# Reading a nanobody interface with a NIPSNAP family protein

The target is a NIPSNAP family protein from Alphaproteobacteria, possibly a single domain of it. Its site combines a helix, strands and loops, offering both charged and nonpolar surfaces.

Target sequence: MSIYEFAELQAHTSAAPTASAKLERYLKSDSNRGSVIGCWISEIGALNRIALLRRYDDPQDHETERRQLMTGSDPFACGVHLKSMSLDRCVSFPGVPEPELGRFGPFYEIRTYEMETGGLAPTLATWEQAIPVRRRRSHLVTVLHTVEGTPRMVSIWPYASIEDRQTIRAQAIADGVWPPKDSHKHLKTEMLSTIYLPTDYSPLQ

Starting nanobody sequence: QVQLQESGGGLVQAGGSLRLSCAASGSISSSAMMGWYRQAPGKQREFVAISASVAINYAGSVKGRFTISRDNAKNTVYLQMNSLEPEDTAVYYCNVFNQRNDYWGQGTQVTVSA

Predicted structure:
Amino acid sequence: MSIYEFAELQAHTSAAPTASAKLERYLKSDSNRGSVIGCWISEIGALNRIALLRRYDDPQDHETERRQLMTGSDPFACGVHLKSMSLDRCVSFPGVPEPELGRFGPFYEIRTYEMETGGLAPTLATWEQAIPVRRRRSHLVTVLHTVEGTPRMVSIWPYASIEDRQTIRAQAIADGVWPPKDSHKHLKTEMLSTIYLPTDYSPLQ
Amino acid sequence: QVQLQESGGGLVQAGGSLRLSCAASGSISSSAMMGWYRQAPGKQREFVAISASVAINYAGSVKGRFTISRDNAKNTVYLQMNSLEPEDTAVYYCNVFNQRNDYWGQGTQVTVSA
């Protein structure tokens, strides 16, 4: 089972493009031990964010790099531009295939939900039933949940346009295939949705 | 405008090797995605390999046998195909996605005889 790291870097105001350029150099270097899936800068929602998704096939590489990032003075070679950094260790939901690289965007909606205590297990069960039907309506990059700390889930949905996002979601709801049954029952009340655009070097465009 | 020219296809016996090349003319960003797709007779075009700025990926059926590489100075992407099988017989197409524009080559035939 692959380990994923979902990183969220909060840049200082106006610093995200500069931070992103330095991050690209880090990702090309031997310091990066993961396989880059996608890298994005927020456009609508929580601003000044860089989201980075990497896969690790070797848990030791993940542990080594995570330690270096958390204890180093210049994480991702762009630390001077960051207000905060989070590194979430995640696994995919059951039945969700490995992310497919390529062109599905440019608009990536990243939705983040915190779970009520004990809510993750029933959520995994209902999403496992709903995802196969929903994925036929539009592409899904992945759905992940944390394996440490506060239970959270992250879903990543590409769209060709904001209008397409609205149309696709409305039709899926009208057809009764979305949202998953009892989907809000196990979530904390705050749910975040942010539209991201890929960096020009992201493997997901 | 970008134009793509594939080369290196041909006839090879099973177990053999070929190296495909795709040269891009015009202005290509170092962040452009370059890759290979293939289409066997009577089948849909399928993904083979992709090289992006910070990642490389392969279709499961070719992983371990095929290697994609890139020479940014020459605007050229390569596909080294080893341990070829008859099922690899197809027209191989180069693809470049650059600055939100999608470019395709004319294709090069690869035929693997038993």

All structures and outcomes here are computed, not measured. Numbering runs sequentially along each chain, without an antibody scheme. Each variant changes binder residues and is compared with the baseline, the best design so far.

## 1. Ser31His

Is the Ser31His variant a weaker or stronger partner for the target?

Prediction: Stronger, it appears. In CDR1, serine rests against target Asp200. The longer, polar histidine hydrogen-bonds to both Asp200 and Glu24 and contacts Tyr201, plausibly explaining the gain. This becomes the baseline.

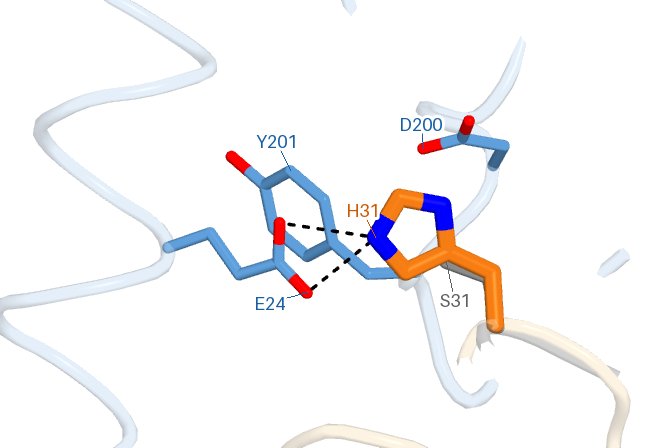
Ser31His near Glu24, Asp200 and Tyr201, with the old side chain gray, the new orange and target residues blue. Each close-up shows one of several predicted models, with close polar atoms joined by dashes; a bond that most other predictions lack is treated as absent in the text.

## 2. Ala52Ser and Gln99Ala

With Ala52Ser and Gln99Ala, would the complex be more or less stable?

Prediction: More stable. CDR2 position 52 loosens its contact with target Pro203. In CDR3, Gln99's hydrogen bonds to target Pro198 and Gln205 give way to Ala99 backbone bonds with Arg103 and Gln205. The binder shifts, and its Lys63 gains a salt bridge with target Asp57. The new seating may explain the gain, and both changes are kept.

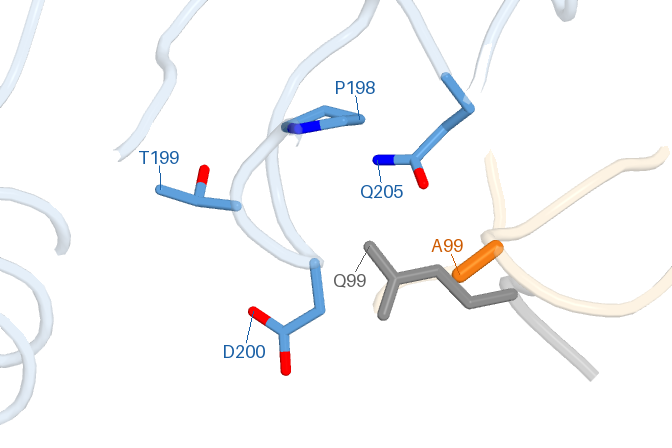
Gln99Ala near target Pro198, Asp200 and Gln205.

## 3. Ile50Met and Tyr58Trp

Do Ile50Met and Tyr58Trp make this a weaker binder?

Prediction: No, binding is about unchanged. In CDR2, methionine covers target Leu101 as isoleucine does. Trp58 adds a backbone hydrogen bond to target Arg55, without evident benefit. The baseline stays.

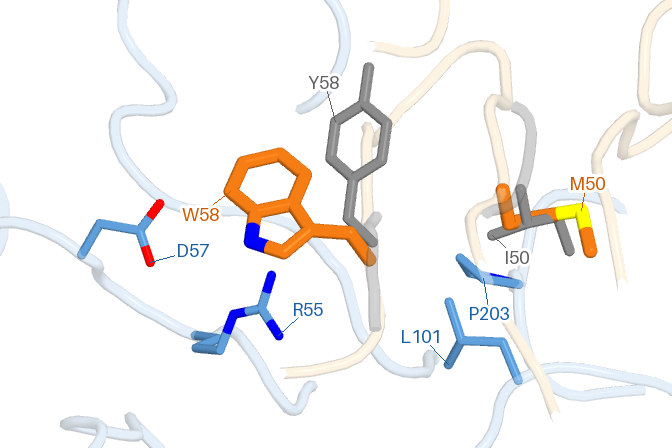
Ile50Met and Tyr58Trp near target Arg55, Asp57, Leu101 and Pro203.

## 4. Phe97Trp and Arg100Gly

Hypothetically, would Phe97Trp and Arg100Gly make binding worse or better?

Prediction: Far worse, and no reliable complex emerges. In the baseline's CDR3, Phe97 lies against target Gly102, Arg103 and Gln205, while Arg100 only grazes Arg103. Tryptophan may crowd the interface, or glycine may loosen the loop. Neither is kept.

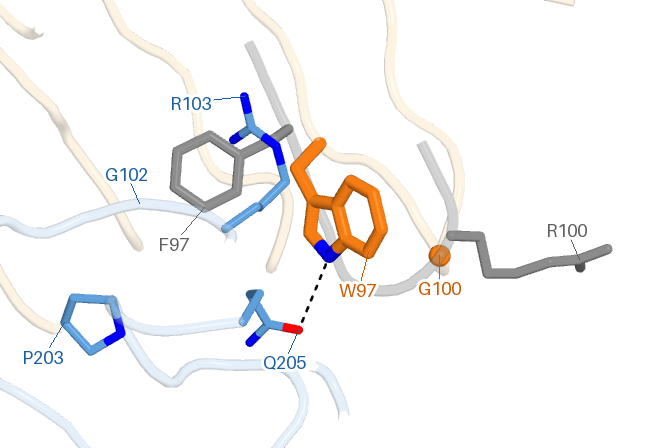
Phe97Trp and Arg100Gly near target Gly102, Arg103 and Gln205.

## 5. Asn101Ser

After Asn101Ser, does the binder bind more or less avidly?

Prediction: Apparently neither. Both small polar residues merely brush target Arg103 from CDR3, so little seems at stake. The baseline stays.

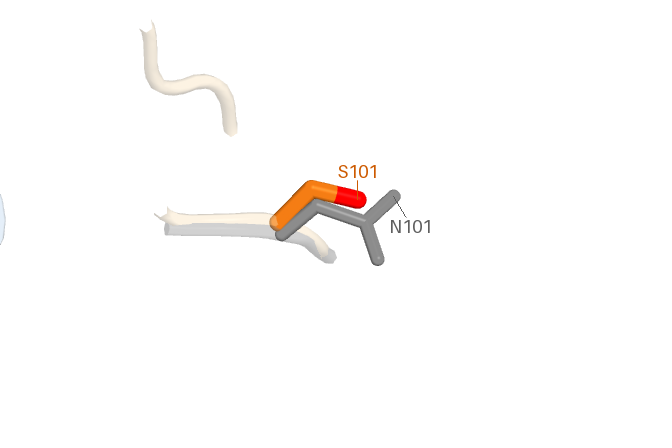
Asn101Ser, with no target residue close enough to draw.

## 6. Ser52Tyr

Is the Ser52Tyr variant a weaker or stronger partner?

Prediction: Much weaker, with no dependable placement on the target. Serine sits at the edge of contact with target Tyr201 and Pro203. A space that accepts alanine or serine probably cannot hold an aromatic ring. The baseline stays.

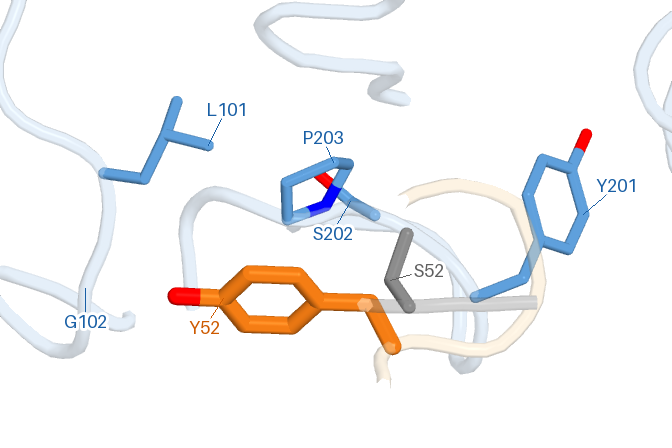
Ser52Tyr near target Leu101, Tyr201 and Pro203.

## 7. Ser53Arg and Asn101Ser

With Ser53Arg and Asn101Ser, would the complex be more or less stable?

Prediction: More stable. Where serine hardly reaches the target from CDR2, arginine forms salt bridges with Glu24 and Asp200 and lies against Tyr201. Binder His31 loses its bond to Glu24. Since Asn101Ser alone looks neutral, arginine's match to the acidic pair probably supplies the gain. Both are kept.

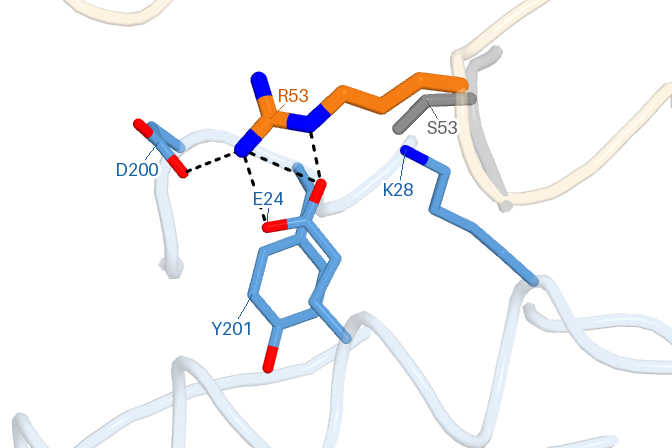
Ser53Arg near target Glu24, Lys28, Asp200 and Tyr201.

## 8. Tyr58Trp

Does Tyr58Trp alone make this a weaker binder?

Prediction: No, binding is about unchanged. Either ring only skims target Arg55, and tryptophan's faint touch on Glu98 seems to add little. The baseline stays.

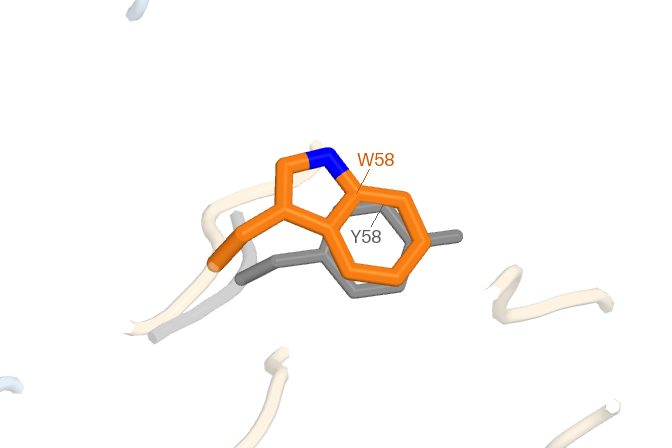
Tyr58Trp, with no target residue close enough to draw.

## 9. His31Ser and Ala55Gly

Hypothetically, would His31Ser and Ala55Gly make binding worse or better?

Prediction: Better. His31 by now only grazes target Asp200, and Ala55 touches Val36; neither replacement makes a steady contact. However, binder Val54 gains contact with target Pro203, and Tyr58 forms a backbone hydrogen bond with Arg55. Smaller residues may let CDR2 settle closer. Both are kept.

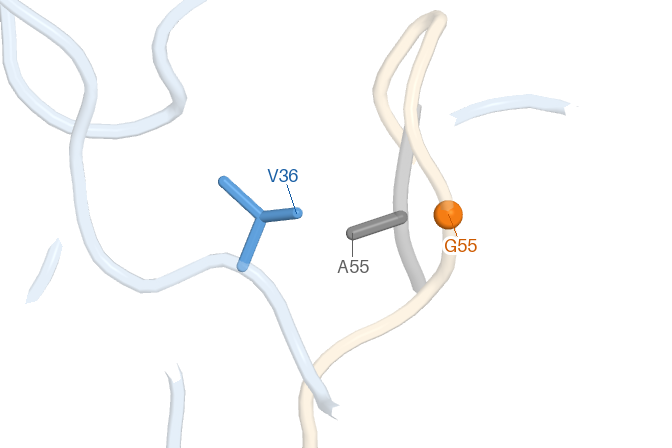
Ala55Gly near target Val36.

## 10. Asn57Asp and Ser101Asp

After Asn57Asp and Ser101Asp, does the binder bind more or less avidly?

Prediction: Far less avidly, it seems, with no trustworthy docking. The baseline's Asn57, in CDR2, hydrogen-bonds to the backbone of target Val36 and touches Leu101, while Ser101 is peripheral. Aspartate lacks asparagine's side-chain donor, and added negative charge may suit this acid-rich site poorly. Neither is kept.

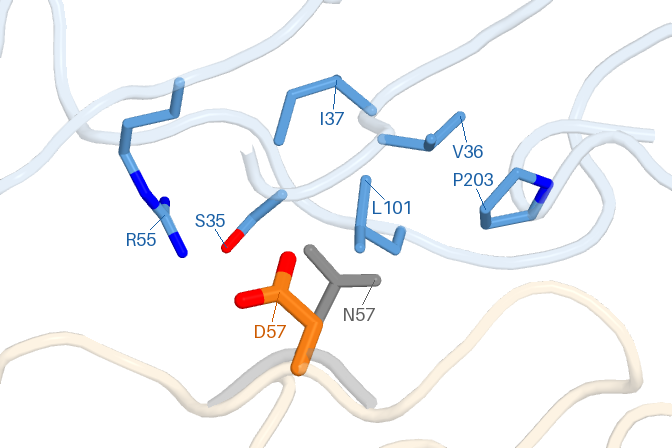
Asn57Asp, laid onto the earlier pose, near target Val36, Arg55 and Leu101.

## 11. Met33Phe and Val54Asn

Is the variant with Met33Phe and Val54Asn a weaker or stronger partner?

Prediction: Much weaker, and its position is uncertain. CDR1's flexible Met33 follows target Tyr201, Ser202, Pro203 and Gln205. CDR2's Val54 fills a hydrophobic patch of Leu27, Val36, Tyr201 and Pro203. Either a rigid ring at 33 or a buried amide at 54 could be responsible. The baseline stays.

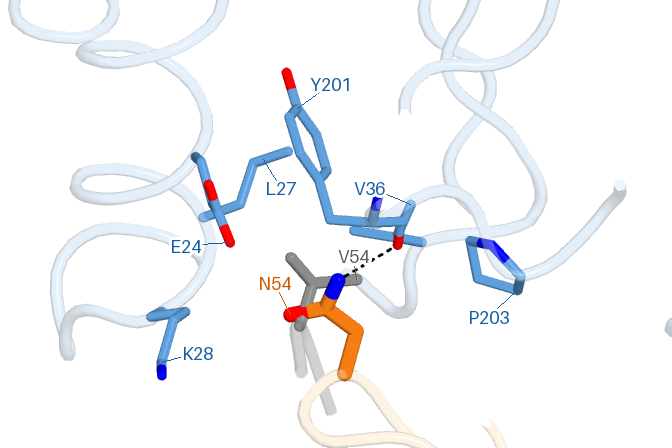
Val54Asn near target Leu27, Val36, Tyr201 and Pro203.

## 12. Met33Tyr and Asn57Thr

With Met33Tyr and Asn57Thr, would the complex be more or less stable?

Prediction: Much less stable. Tyrosine retains methionine's contacts and adds hydrogen bonds to the target backbone from Asp200 to Ser202. Threonine preserves the links to target Val36 and Leu101. These contacts do not explain the loss. Neither is kept.

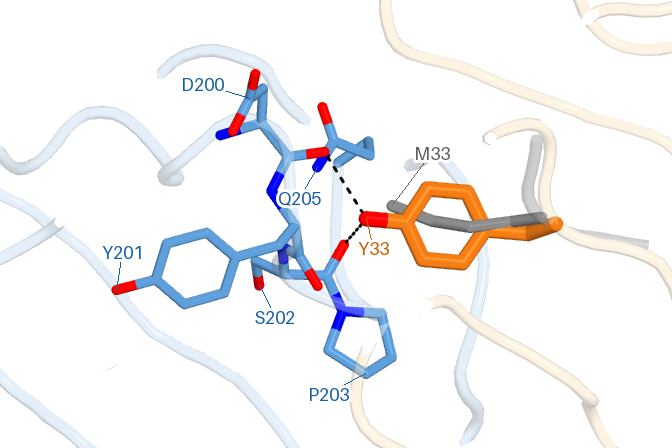
Met33Tyr near target Asp200, Tyr201, Ser202, Pro203 and Gln205.

## 13. Arg53Ser and Arg100Gly

Do Arg53Ser and Arg100Gly make this a weaker binder?

Prediction: Yes, far weaker. The binder docks differently, with Ser53 bonding to target Glu43 and Gly100 out of steady contact. Losing the salt bridges to Glu24 and Asp200 probably hurts, but earlier baselines tolerate Ser53, so Arg100Gly may contribute. The baseline stays.

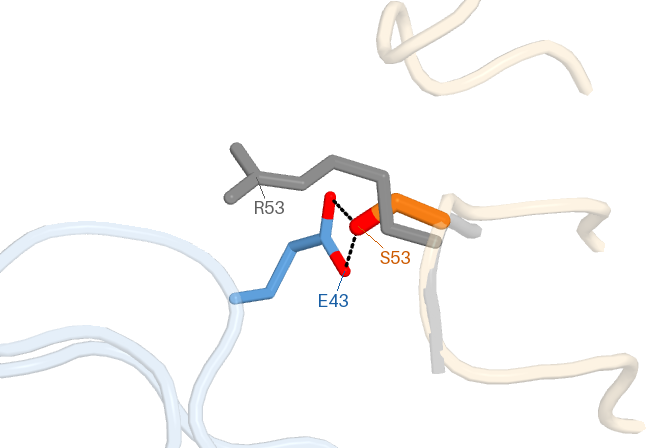
Arg53Ser near target Glu43, with the old binder laid onto the new pose.

## 14. Arg53Trp and Arg100Asp

Hypothetically, would Arg53Trp and Arg100Asp make binding worse or better?

Prediction: Far worse, without a credible bound arrangement. Tryptophan cannot replace arginine's salt bridges to target Glu24 and Asp200. Aspartate also reverses a charge at the interface's edge, which may matter at this acidic site. Neither is kept.

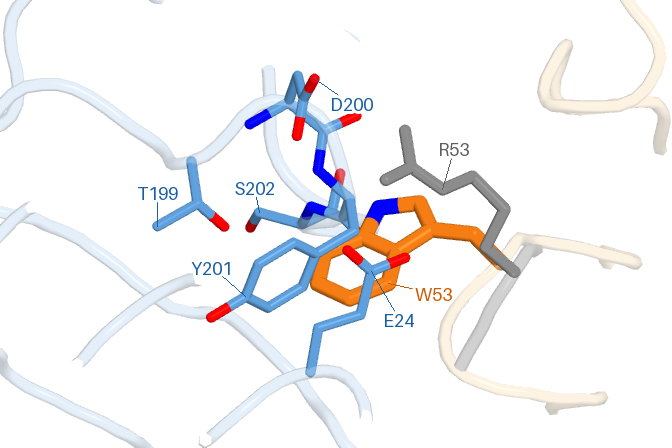
Arg53Trp, laid onto the earlier pose, near target Glu24, Asp200 and Tyr201.

## 15. Tyr58Ala and Asp102Lys

After Tyr58Ala and Asp102Lys, does the binder bind more or less avidly?

Prediction: Less avidly, it seems. Position 58 loses its backbone bond to target Arg55, and framework Phe47 loses one to target Glu100. CDR3 position 102 still touches target Arg103, but now with a like charge that may repel it. The baseline stays.

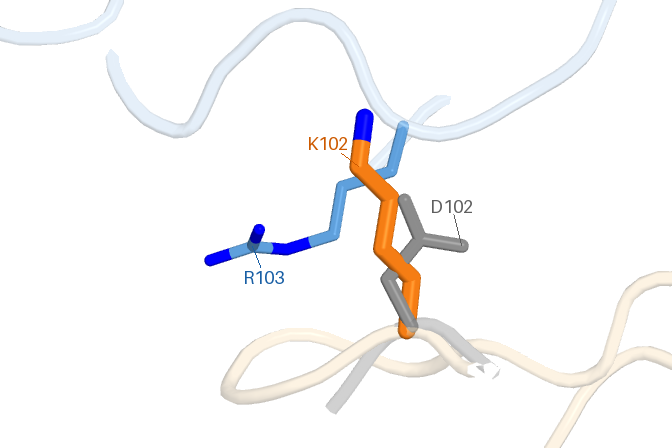
Asp102Lys near target Arg103.

## 16. Arg53Tyr and Tyr58Gln

Is the variant with Arg53Tyr and Tyr58Gln a weaker or stronger partner?

Prediction: Much weaker, in a different pose. Tyr53 contacts target Lys28 and hydrogen-bonds to the Tyr201 backbone, but the salt bridges vanish. Gln58 loses the bond to target Arg55. Both losses may contribute, and neither change is kept.

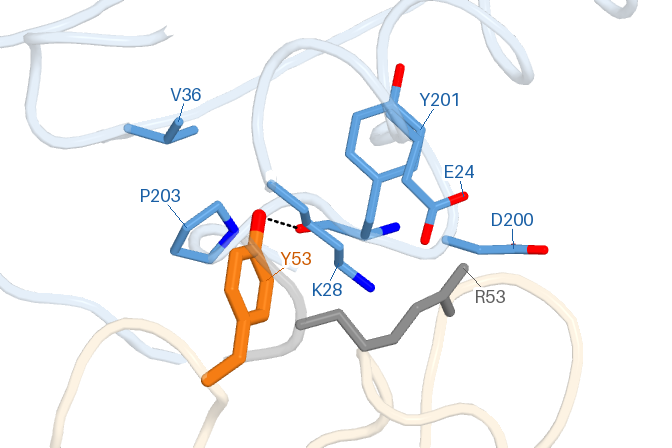
Arg53Tyr near target Glu24, Lys28, Asp200 and Tyr201.

## 17. Ser101Asn and Asp102Tyr

With Ser101Asn and Asp102Tyr, would the complex be more or less stable?

Prediction: Much less stable. Position 101 loses its faint contact. Tyr102 reaches target Gln205 as well as Arg103, while binder Met33 loses Tyr201, Ser202 and Gln205. Asn101 is tolerated earlier, so tyrosine is the likelier cause. The baseline stays.

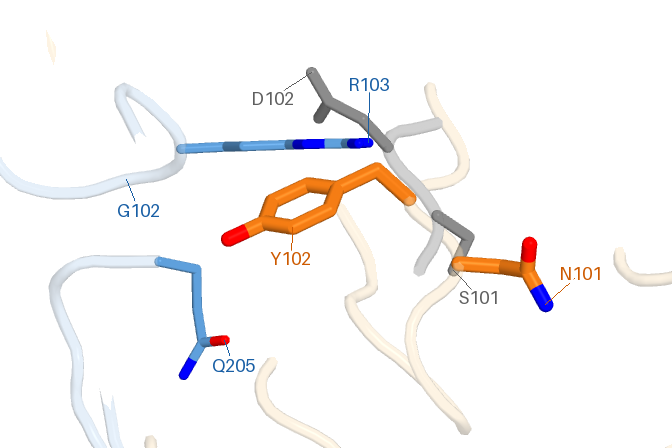
Asp102Tyr and Ser101Asn near target Gly102, Arg103 and Gln205.

## The resulting design

Variant 9 is the best overall, with a confidently modelled interface and far better predicted binding than the start. It carries Ala52Ser, Ser53Arg, Ala55Gly, Gln99Ala and Asn101Ser.

Final sequence: QVQLQESGGGLVQAGGSLRLSCAASGSISSSAMMGWYRQAPGKQREFVAISSRVGINYAGSVKGRFTISRDNAKNTVYLQMNSLEPEDTAVYYCNVFNARSDYWGQGTQVTVSA

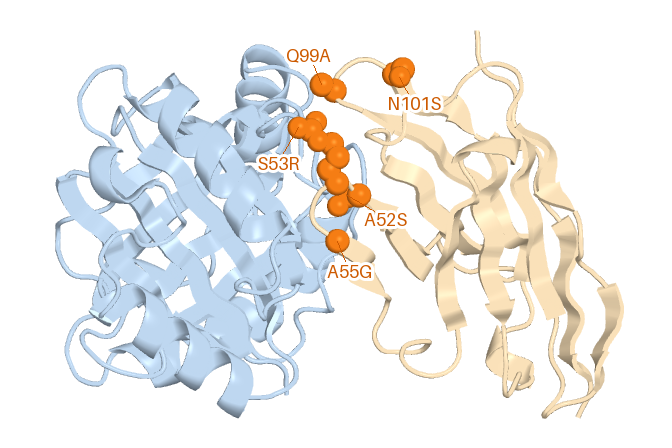
The final complex, with the target pale blue, the binder pale orange and side chains differing from the start as orange spheres.

## What this target wants

The predictions favor arginine at binder position 53, bridging target Glu24 and Asp200, and a small residue at 52. The nonpolar contacts come from binder Val54 on the patch around target Val36, Met33 along the Tyr201 loop, Ile50 on Leu101 and Phe97 beside Arg103.

The favored design also has binder Gly55 and Ala99, Asn57 bonding to the target backbone, an aromatic residue at 58 and Asp102 near target Arg103. Binder position 101 accepts serine or asparagine.

The predictions most directly disfavor bulk at binder position 52. They also caution against rings at 33, 53 or 102, tryptophan at 97, polarity at 54, added acids, lysine at 102 and replacing Arg100, although each of these appears only alongside another change.